Substitutions in an antibody Fv against the KH-like domain of GTPase Der

The target was the KH-like domain of GTPase Der from Trichodesmium erythraeum: RRVTTSVINEVLEEAISWNSPPTNRQGRQGKIYYGTQVTSKPPTIALFVNDPKRFPENYRRYIQSQFRQHLGFTGTPIRLLWRGKK

The starting Fv, with its heavy chain (HC) and light chain (LC) each numbered sequentially: VH: QVQLVESGGGVVRPGRSLRLSCAASGFTFSSHAMNWVRQAPGKGLEWVAYIFGKVNLKYYRDSVKGRFTISRDDSKNTLYLQMNSLRTEDTAVYYCARFAQYRYSGYGDEYFESVWGLGTTVTVSS VL: DIVMTQSPLSLSVTPGEPASISCRSSQSLLNPLGYNYLDWYLQKPGHSPQLLIYLASNRASGVPDRFSGSGSGTEYTLKISRVEAEDVGVYYCMQRLQLPFTFGQGTKLEIK

Predicted complex (target, then binder):
Amino acid sequence: RRVTTSVINEVLEEAISWNSPPTNRQGRQGKIYYGTQVTSKPPTIALFVNDPKRFPENYRRYIQSQFRQHLGFTGTPIRLLWRGKK
Amino acid sequence: QVQLVESGGGVVRPGRSLRLSCAASGFTFSSHAMNWVRQAPGKGLEWVAYIFGKVNLKYYRDSVKGRFTISRDDSKNTLYLQMNSLRTEDTAVYYCARFAQYRYSGYGDEYFESVWGLGTTVTVSS
Amino acid sequence: DIVMTQSPLSLSVTPGEPASISCRSSQSLLNPLGYNYLDWYLQKPGHSPQLLIYLASNRASGVPDRFSGSGSGTEYTLKISRVEAEDVGVYYCMQRLQLPFTFGQGTKLEIK
Repeated sequence: RRVTTSVINEVLEEAISWNSPPTNRQGRQGKIYYGTQVTSKPPTIALFVNDPKRFPENYRRYIQSQFRQHLGFTGTPIRLLWRGKK
Repeated sequence: QVQLVESGGGVVRPGRSLRLSCAASGFTFSSHAMNWVRQAPGKGLEWVAYIFGKVNLKYYRDSVKGRFTISRDDSKNTLYLQMNSLRTEDTAVYYCARFAQYRYSGYGDEYFESVWGLGTTVTVSS
Repeated sequence: DIVMTQSPLSLSVTPGEPASISCRSSQSLLNPLGYNYLDWYLQKPGHSPQLLIYLASNRASGVPDRFSGSGSGTEYTLKISRVEAEDVGVYYCMQRLQLPFTFGQGTKLEIK
């Protein structure tokens, strides 16, 4: 199943508004620029971020849970790819 | 002052339609997800529908799916609930609500208070 | 759907005495970030609901410190250290971890 990029990014925006990414010890916060679905079997969403190392496992699980619930993948595994700059 | 004001309730027969409106003021309406919550006479609170985002992602309780449509007009700061094919079990006070939102960060936490309207009454009877 | 079960459903309290209301969920309300997505509301007679406690334990603005929330996972408690006449109404817990959002049945608090 395929979901549009605009829907994905609205869910991202809502999820981030509830819980922003953490800030590291150097004061640098993770930022998610946008997401898009790259495959449908299995459903896979690429998230383009400033630095994948700024997204600890619990935050990654939080975003995954938001996508599963709000994109209609309840009970369906989805895969997230965290892509940095260049 | 932050305020939500519902309107459009009334008495209708089963199978008919009503459209509820909720006028928002005192906050940036477009930045918040919005909900409808109802309460049947003498009963508890029941979530009905939720809308968020610029593409207006919409979610409904199962018993109203296909009959009710939540929508918003950010230029008018107004939330809507179109209720079609009304049934007697839809009889309730309908509240427009913004639920509390708390943004966690390492530097500045933001808190957005829960806001509820006074409700508008929908009575569906034969 | 996450089922929310409150107990007791009715409570009669002498002014100045403590009250305790529990809320149990059919599955954990703890999100991956460690927050419990459980809110407490009070609906006073003739009024719309007002938020008392958000995320299990945080008092909403203007809520007296005699109100406190605790719990995690599937069990949550609202405590009122000294009940006052203005505390009369119906108390609801609500989960907003996942759709559909759901409320407990309500606990009616009355003054003896």

All structures and outcomes here were computed by prediction, and none was measured in an experiment.

1. LC L97I, in CDR-L3, left predicted affinity about the same. Leucine had only grazed target Gln69, whereas isoleucine hydrogen-bonded to it through the backbone. Elsewhere, HC Lys54 and Arg103 gained salt bridges to target Glu13 and Glu14, respectively. These added polar contacts brought no net benefit, and the starting Fv remained the parent.

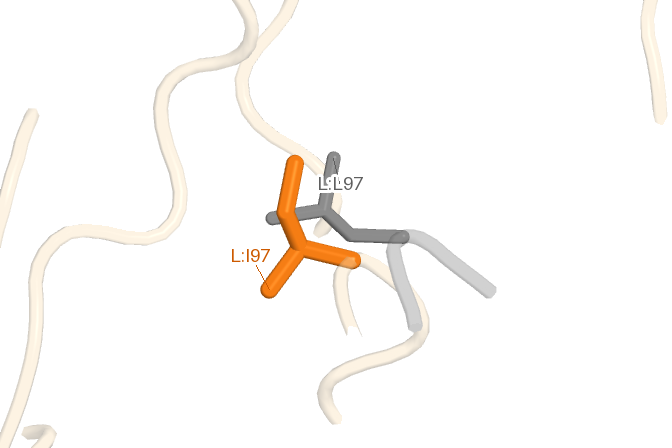
LC L97I, with no target residue near enough to draw; close-ups show the old side chain in gray, the new one in orange and target residues in blue. Only one of the repeated predictions is pictured each time, with dashes for its possible hydrogen bonds; the text counts only contacts that most of the models share.

2. HC F52Y, in CDR-H2, was expected to bind about as well as the parent. Phenylalanine had rested against target Glu14 and His70. Tyrosine instead lay along target Glu10, Glu13 and Glu14 and hydrogen-bonded to the Glu14 backbone, while HC Tyr102 gained contacts with target Ser17 and Trp18. The added hydroxyl seemed to trade one set of contacts for an equivalent one, and it was not kept.

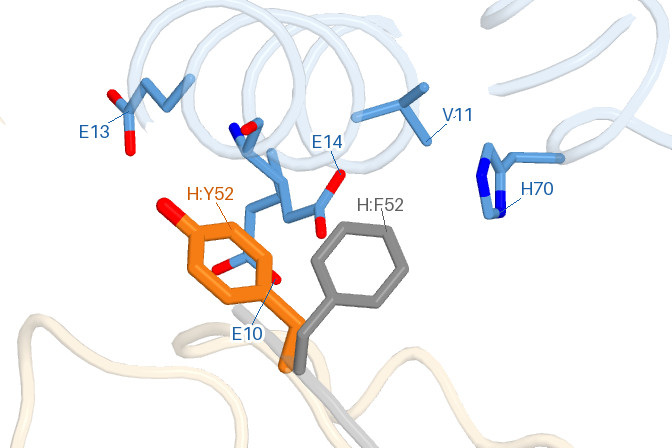
HC F52Y with target Glu10, Val11, Glu13, Glu14 and His70.

3. HC A100M/R103N/Y107H, all in CDR-H3, was predicted to destabilize the complex. In the parent, HC Ala100 had brushed target Trp18, HC Arg103 had brushed target Ser17 and Trp18, and HC Tyr107 had made no lasting contact. The variant could not be placed reliably on the target, so its contacts offered no explanation, and the parent stayed.

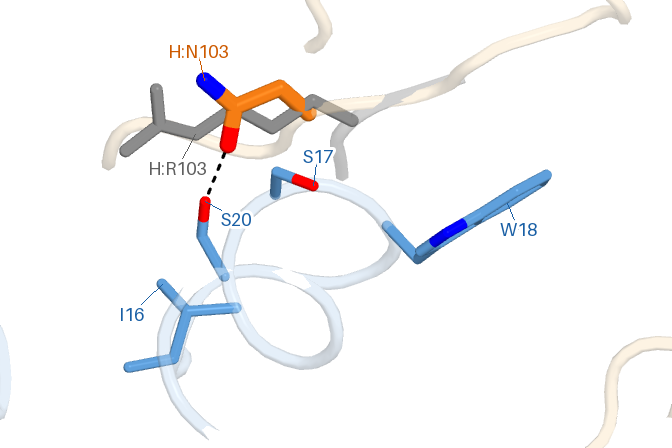
HC R103N with target Ile16, Ser17, Trp18 and Ser20.

4. With HC A33P/F52M/Q101M, spanning all three heavy-chain CDRs, predicted affinity was essentially unchanged. HC Pro33 came into light contact with target Glu14 and Trp18, and HC Met52 kept the packing against target Glu14 and His70 while adding Val11. HC Met101 still met target Trp18 but lacked glutamine's hydrogen bond to target Ser17. HC Tyr104 and Phe112 also engaged that tryptophan, while HC Tyr59 lost contacts with target His70. Gains and losses may have cancelled, and the set was not adopted.

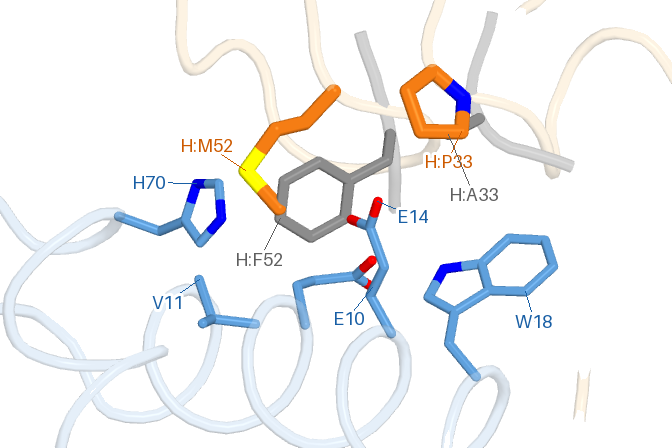
HC F52M and A33P with target Glu10, Val11, Glu14, Trp18 and His70.

5. HC G106Q/LC L33N/LC Y35E was expected to be a weaker binder. LC Leu33, in CDR-L1, had nestled among target Asn19, Asn58, Tyr59 and Tyr62. Asparagine left the tyrosines and hydrogen-bonded to target Asn19 and Ser20, while LC Glu35 lost tyrosine's faint contact with target Asn19. The binder shifted, with HC Gln106 reaching target Tyr33 and Lys85. Removing a hydrophobic side chain from an aromatic patch plausibly hurt, though the substitutions were not tested separately. The parent was retained.

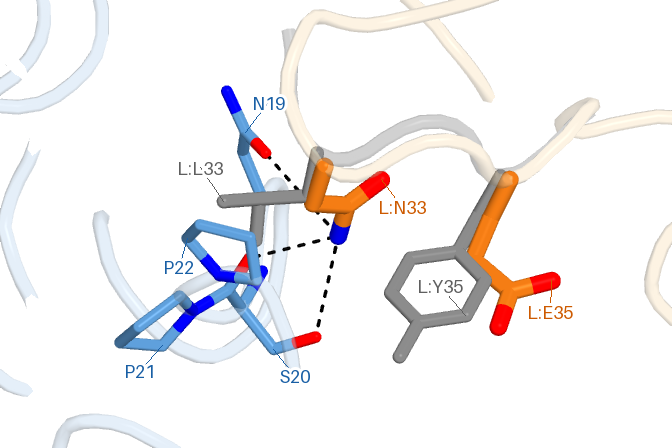
LC L33N and Y35E with target Asn19, Ser20, Pro21 and Pro22, the old binder overlaid on the new pose.

6. HC A33P/G108E was predicted to stabilize the complex. HC Ala33, in CDR-H1, had made no consistent contact, whereas proline lightly touched target Glu14 and Trp18. HC position 108, in CDR-H3, had no steady partner before or after. Yet its loop engaged more closely: HC Arg103 and Tyr104 hydrogen-bonded to the backbones of target Ser17 and Trp18, respectively, and HC Phe112 packed against that tryptophan. Adding proline and removing glycine both restrict a backbone, so either might have helped settle the loops. This design became the parent.

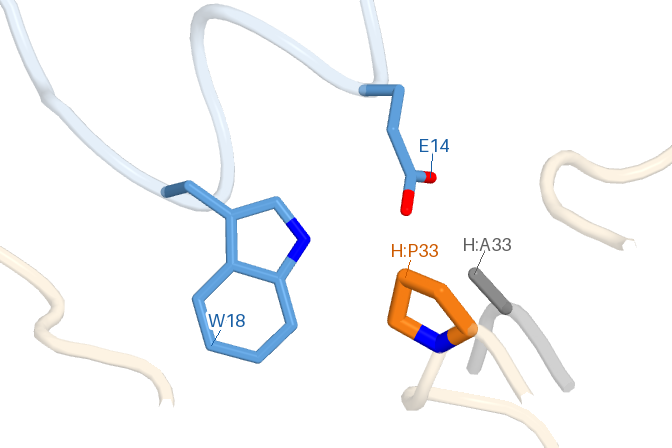
HC A33P with target Glu14 and Trp18.

7. For HC F52M/HC D109Y/LC Q98E, predicted affinity was higher. HC Met52 lay against target Glu14 and His70, as phenylalanine had. HC position 109 stayed without a regular contact, and LC position 98 still only skimmed target Gln69. The backbones of HC Gly53 and Lys54, however, gained hydrogen bonds to target Glu14, and the lysine packed against target Ser17, although HC Arg103 lost its bond to that serine. Flexible methionine may have let CDR-H2 fit the helix better than a rigid ring did, but its share was not isolated. All three substitutions were carried forward.

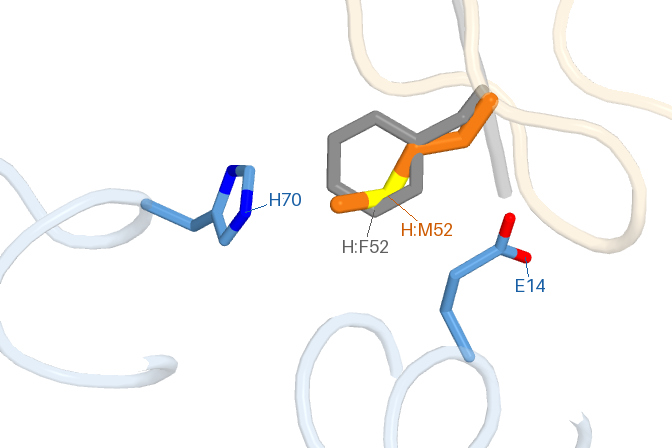
HC F52M with target Glu14 and His70.

8. HC F99Y, at the base of CDR-H3, was expected to be a slightly stronger binder. Neither ring touched the target consistently, so the contacts did not explain the small gain. An indirect effect of the hydroxyl on loop shape was one possibility. HC Tyr99 joined the parent.

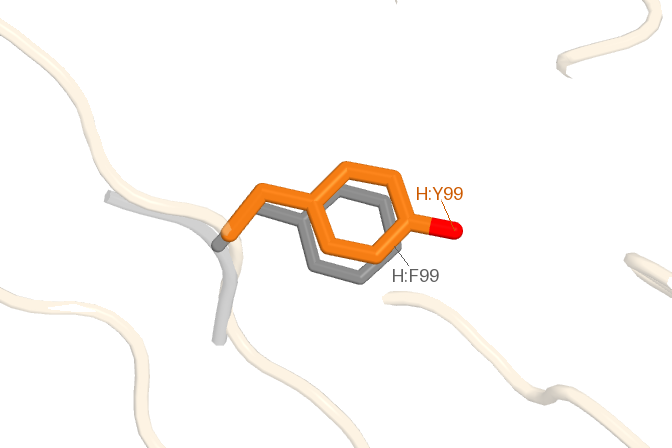
HC F99Y, with no target residue close enough to show.

9. HC M52R/HC L57G/LC L33V was predicted to destabilize the complex severely. In the parent, HC Met52 had covered target Glu14 and His70, HC Leu57 had grazed target Glu10 and Val11, and LC Leu33 had occupied the patch around target Tyr59 and Tyr62. No dependable binding arrangement emerged for the variant. Adding a charge at one packing site while trimming two hydrophobic side chains may have spoiled the fit, and the design was dropped.

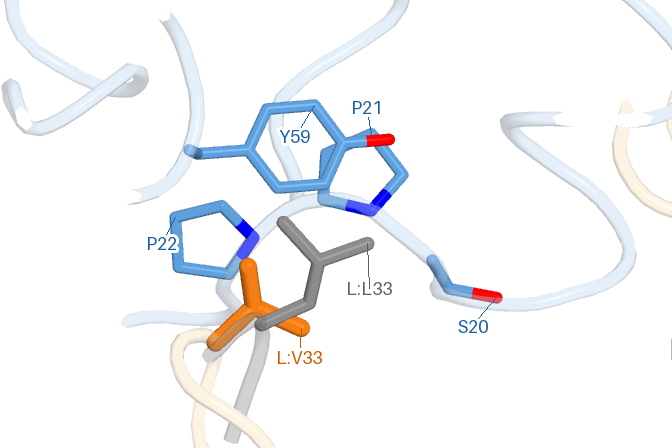
LC L33V with target Ser20, Pro21, Pro22 and Tyr59, the old binder overlaid on the new pose.

10. HC M52F/LC E98Q, which restored two starting residues, gave a far lower predicted affinity. Both positions kept their target partners, but the backbone bonds from HC Gly53 and Lys54 to target Glu14 disappeared, as did the lysine's packing against target Ser17. New salt bridges to target Glu13 and Glu14 did not compensate. This suggested that HC Met52, LC Glu98 or both supported the CDR-H2 backbone contacts, and that HC Tyr109 could not sustain them alone. The parent stood.

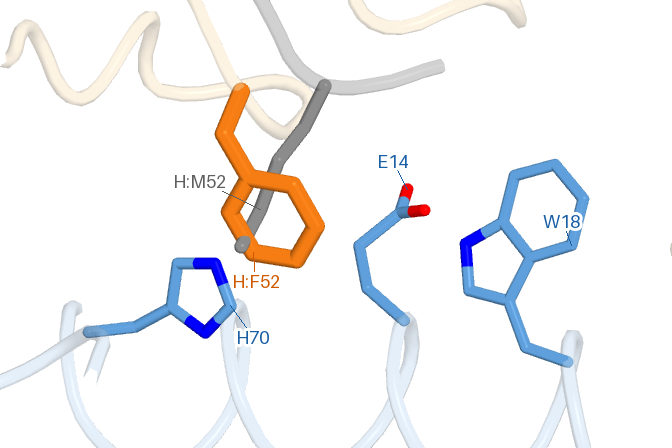
HC M52F with target Glu14, Trp18 and His70.

11. HC Q101V, in CDR-H3, was expected to be a much weaker binder. Glutamine had leaned on target Trp18. Valine touched both target Ser17 and Trp18, but the binder moved, separating HC Pro33 from the tryptophan and breaking the CDR-H2 backbone bonds to target Glu14. A short, beta-branched side chain probably could not fit here without displacing its neighbors. Glutamine was kept.

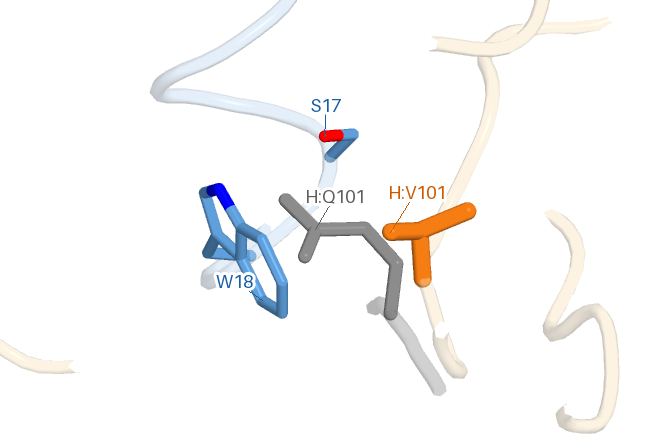
HC Q101V with target Ser17 and Trp18, the old binder overlaid on the new pose.

12. With HC M52H/LC L99H, predicted affinity fell sharply. HC Met52 had packed against target Glu14 and His70, while LC Leu99, in CDR-L3, had held target Gln69 through packing and a backbone hydrogen bond. The variant's position on the target was too uncertain to assign contacts. A rigid, polar imidazole may have been a poor substitute at either hydrophobic position, and neither change was retained.

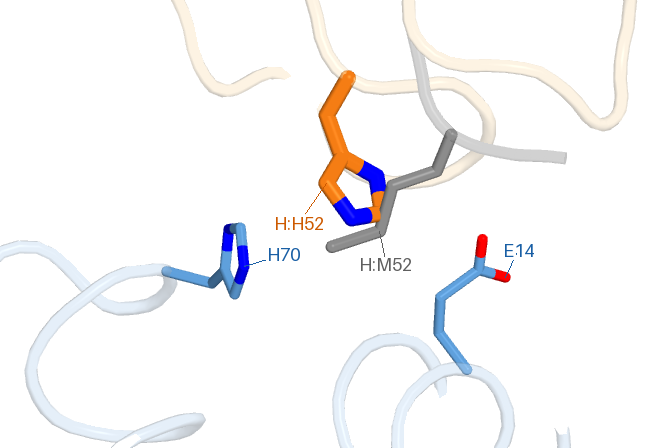
HC M52H with target Glu14 and His70.

13. HC P33N was predicted to make the complex less stable. Asparagine exchanged proline's packing against target Trp18 for a hydrogen bond to target Glu14. Meanwhile, HC Gly53 and Lys54 lost their backbone bonds to that glutamate, and HC Tyr104 lost one to target Ser20. Proline rings pack well against aromatic faces, and the new amide may also have competed with CDR-H2 for the carboxylate. Proline stayed in the parent.

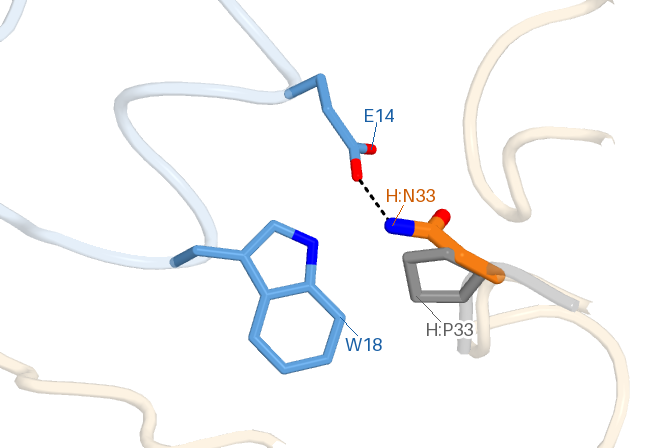
HC P33N with target Glu14 and Trp18.

14. HC S31I/M52H/S105N was expected to bind far more weakly. Previously, HC Ser31 had just reached target Trp18, HC Met52 had rested on target Glu14 and His70, and the HC Ser105 backbone had bonded to target Gln29. The prediction yielded no trustworthy placement for the variant. Sharing M52H with design 12 made that histidine a suspect, although it was never tested alone. The parent was unchanged.

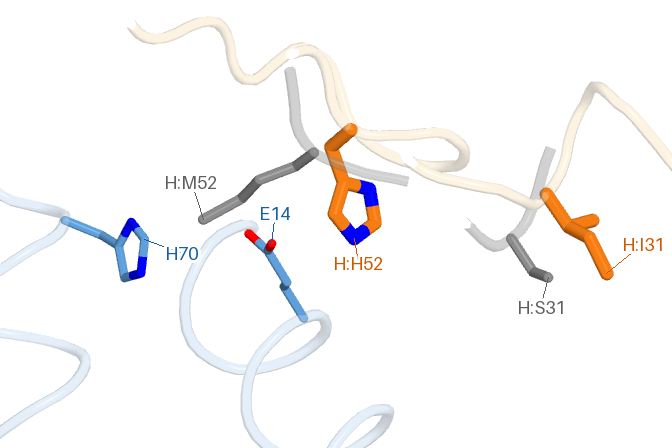
HC M52H and S31I with target Glu14 and His70.

15. HC Y102F, in CDR-H3, lowered predicted affinity. Both rings made only glancing contact with target Trp18. Farther along the loop, however, HC Tyr104 lost a backbone bond to target Ser20 and HC Gly106 lost its bonds to target Thr23. A new salt bridge from HC Lys54 to target Glu13 did not make up the difference. The hydroxyl may have helped shape CDR-H3 against the target loop, and tyrosine was retained.

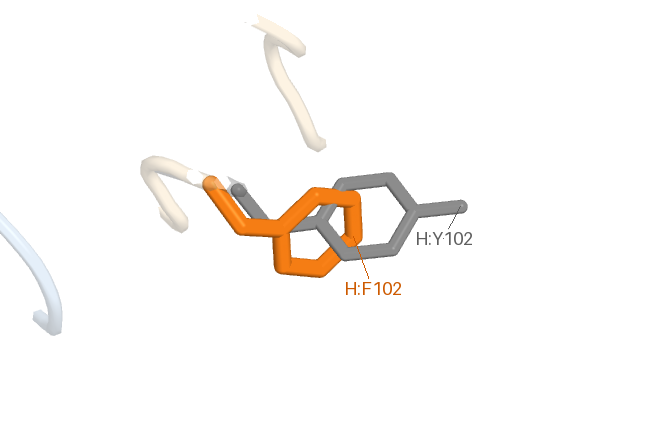
HC Y102F, with no target residue near enough to appear.

16. HC Q101M/HC S105T/LC E98Q was predicted to destabilize the complex. HC Met101 preserved the packing against target Trp18, and LC Gln98 remained at the fringe of target Gln69. The backbone bond from HC position 105 switched from target Gln29 to Ser20. HC His32 took up contact with target Trp18 as HC Pro33 lost it, and HC Gly53 lost its bond to target Glu14. These rearrangements may have caused the decline, but no single substitution could be blamed. The set was discarded.

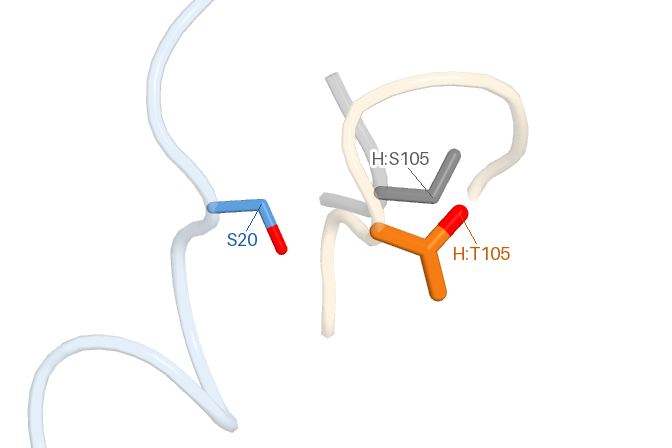
HC S105T with target Ser20.

The best overall was design 8, carrying HC A33P/F52M/F99Y/G108E/D109Y and LC Q98E. It was expected to be a far stronger binder than the starting Fv, with moderate confidence in its modelled interface.

Its sequence was: VH: QVQLVESGGGVVRPGRSLRLSCAASGFTFSSHPMNWVRQAPGKGLEWVAYIMGKVNLKYYRDSVKGRFTISRDDSKNTLYLQMNSLRTEDTAVYYCARYAQYRYSGYEYEYFESVWGLGTTVTVSS VL: DIVMTQSPLSLSVTPGEPASISCRSSQSLLNPLGYNYLDWYLQKPGHSPQLLIYLASNRASGVPDRFSGSGSGTEYTLKISRVEAEDVGVYYCMQRLELPFTFGQGTKLEIK

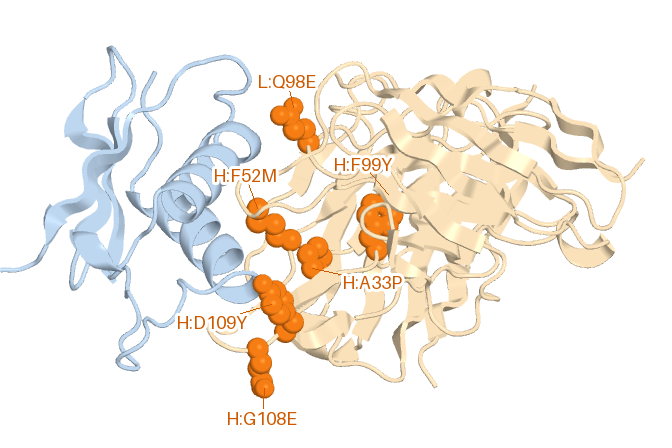
The whole final complex, with the target in pale blue, the binder in pale orange and side chains that differ from the start as orange spheres.

Taken together, the predictions favored a binder that surrounded target Trp18 with HC Pro33, Gln101, Arg103 and Phe112. Single substitutions supported proline over asparagine at HC 33 and the longer, unbranched glutamine over valine at HC 101. At target Glu14, they favored backbone hydrogen bonds from HC Gly53 and Lys54, seen when flexible, nonpolar HC Met52 was accompanied by LC Glu98. The backbone of HC 104 to 106 held the adjoining target loop, with tyrosine preferred to phenylalanine at HC 102 and, slightly, at HC 99. Hydrophobic and aromatic side chains completed the interface: LC Pro32 and Leu33 around target Tyr62, LC Leu99 on target Gln69, and HC Tyr59 on target His70.

The predictions disfavored designs with histidine or arginine at HC 52, asparagine or valine at LC 33, or histidine at LC 99, although each was tested only alongside other changes. They also argued against trading the loops' backbone hydrogen bonds for new salt bridges or side-chain hydrogen bonds.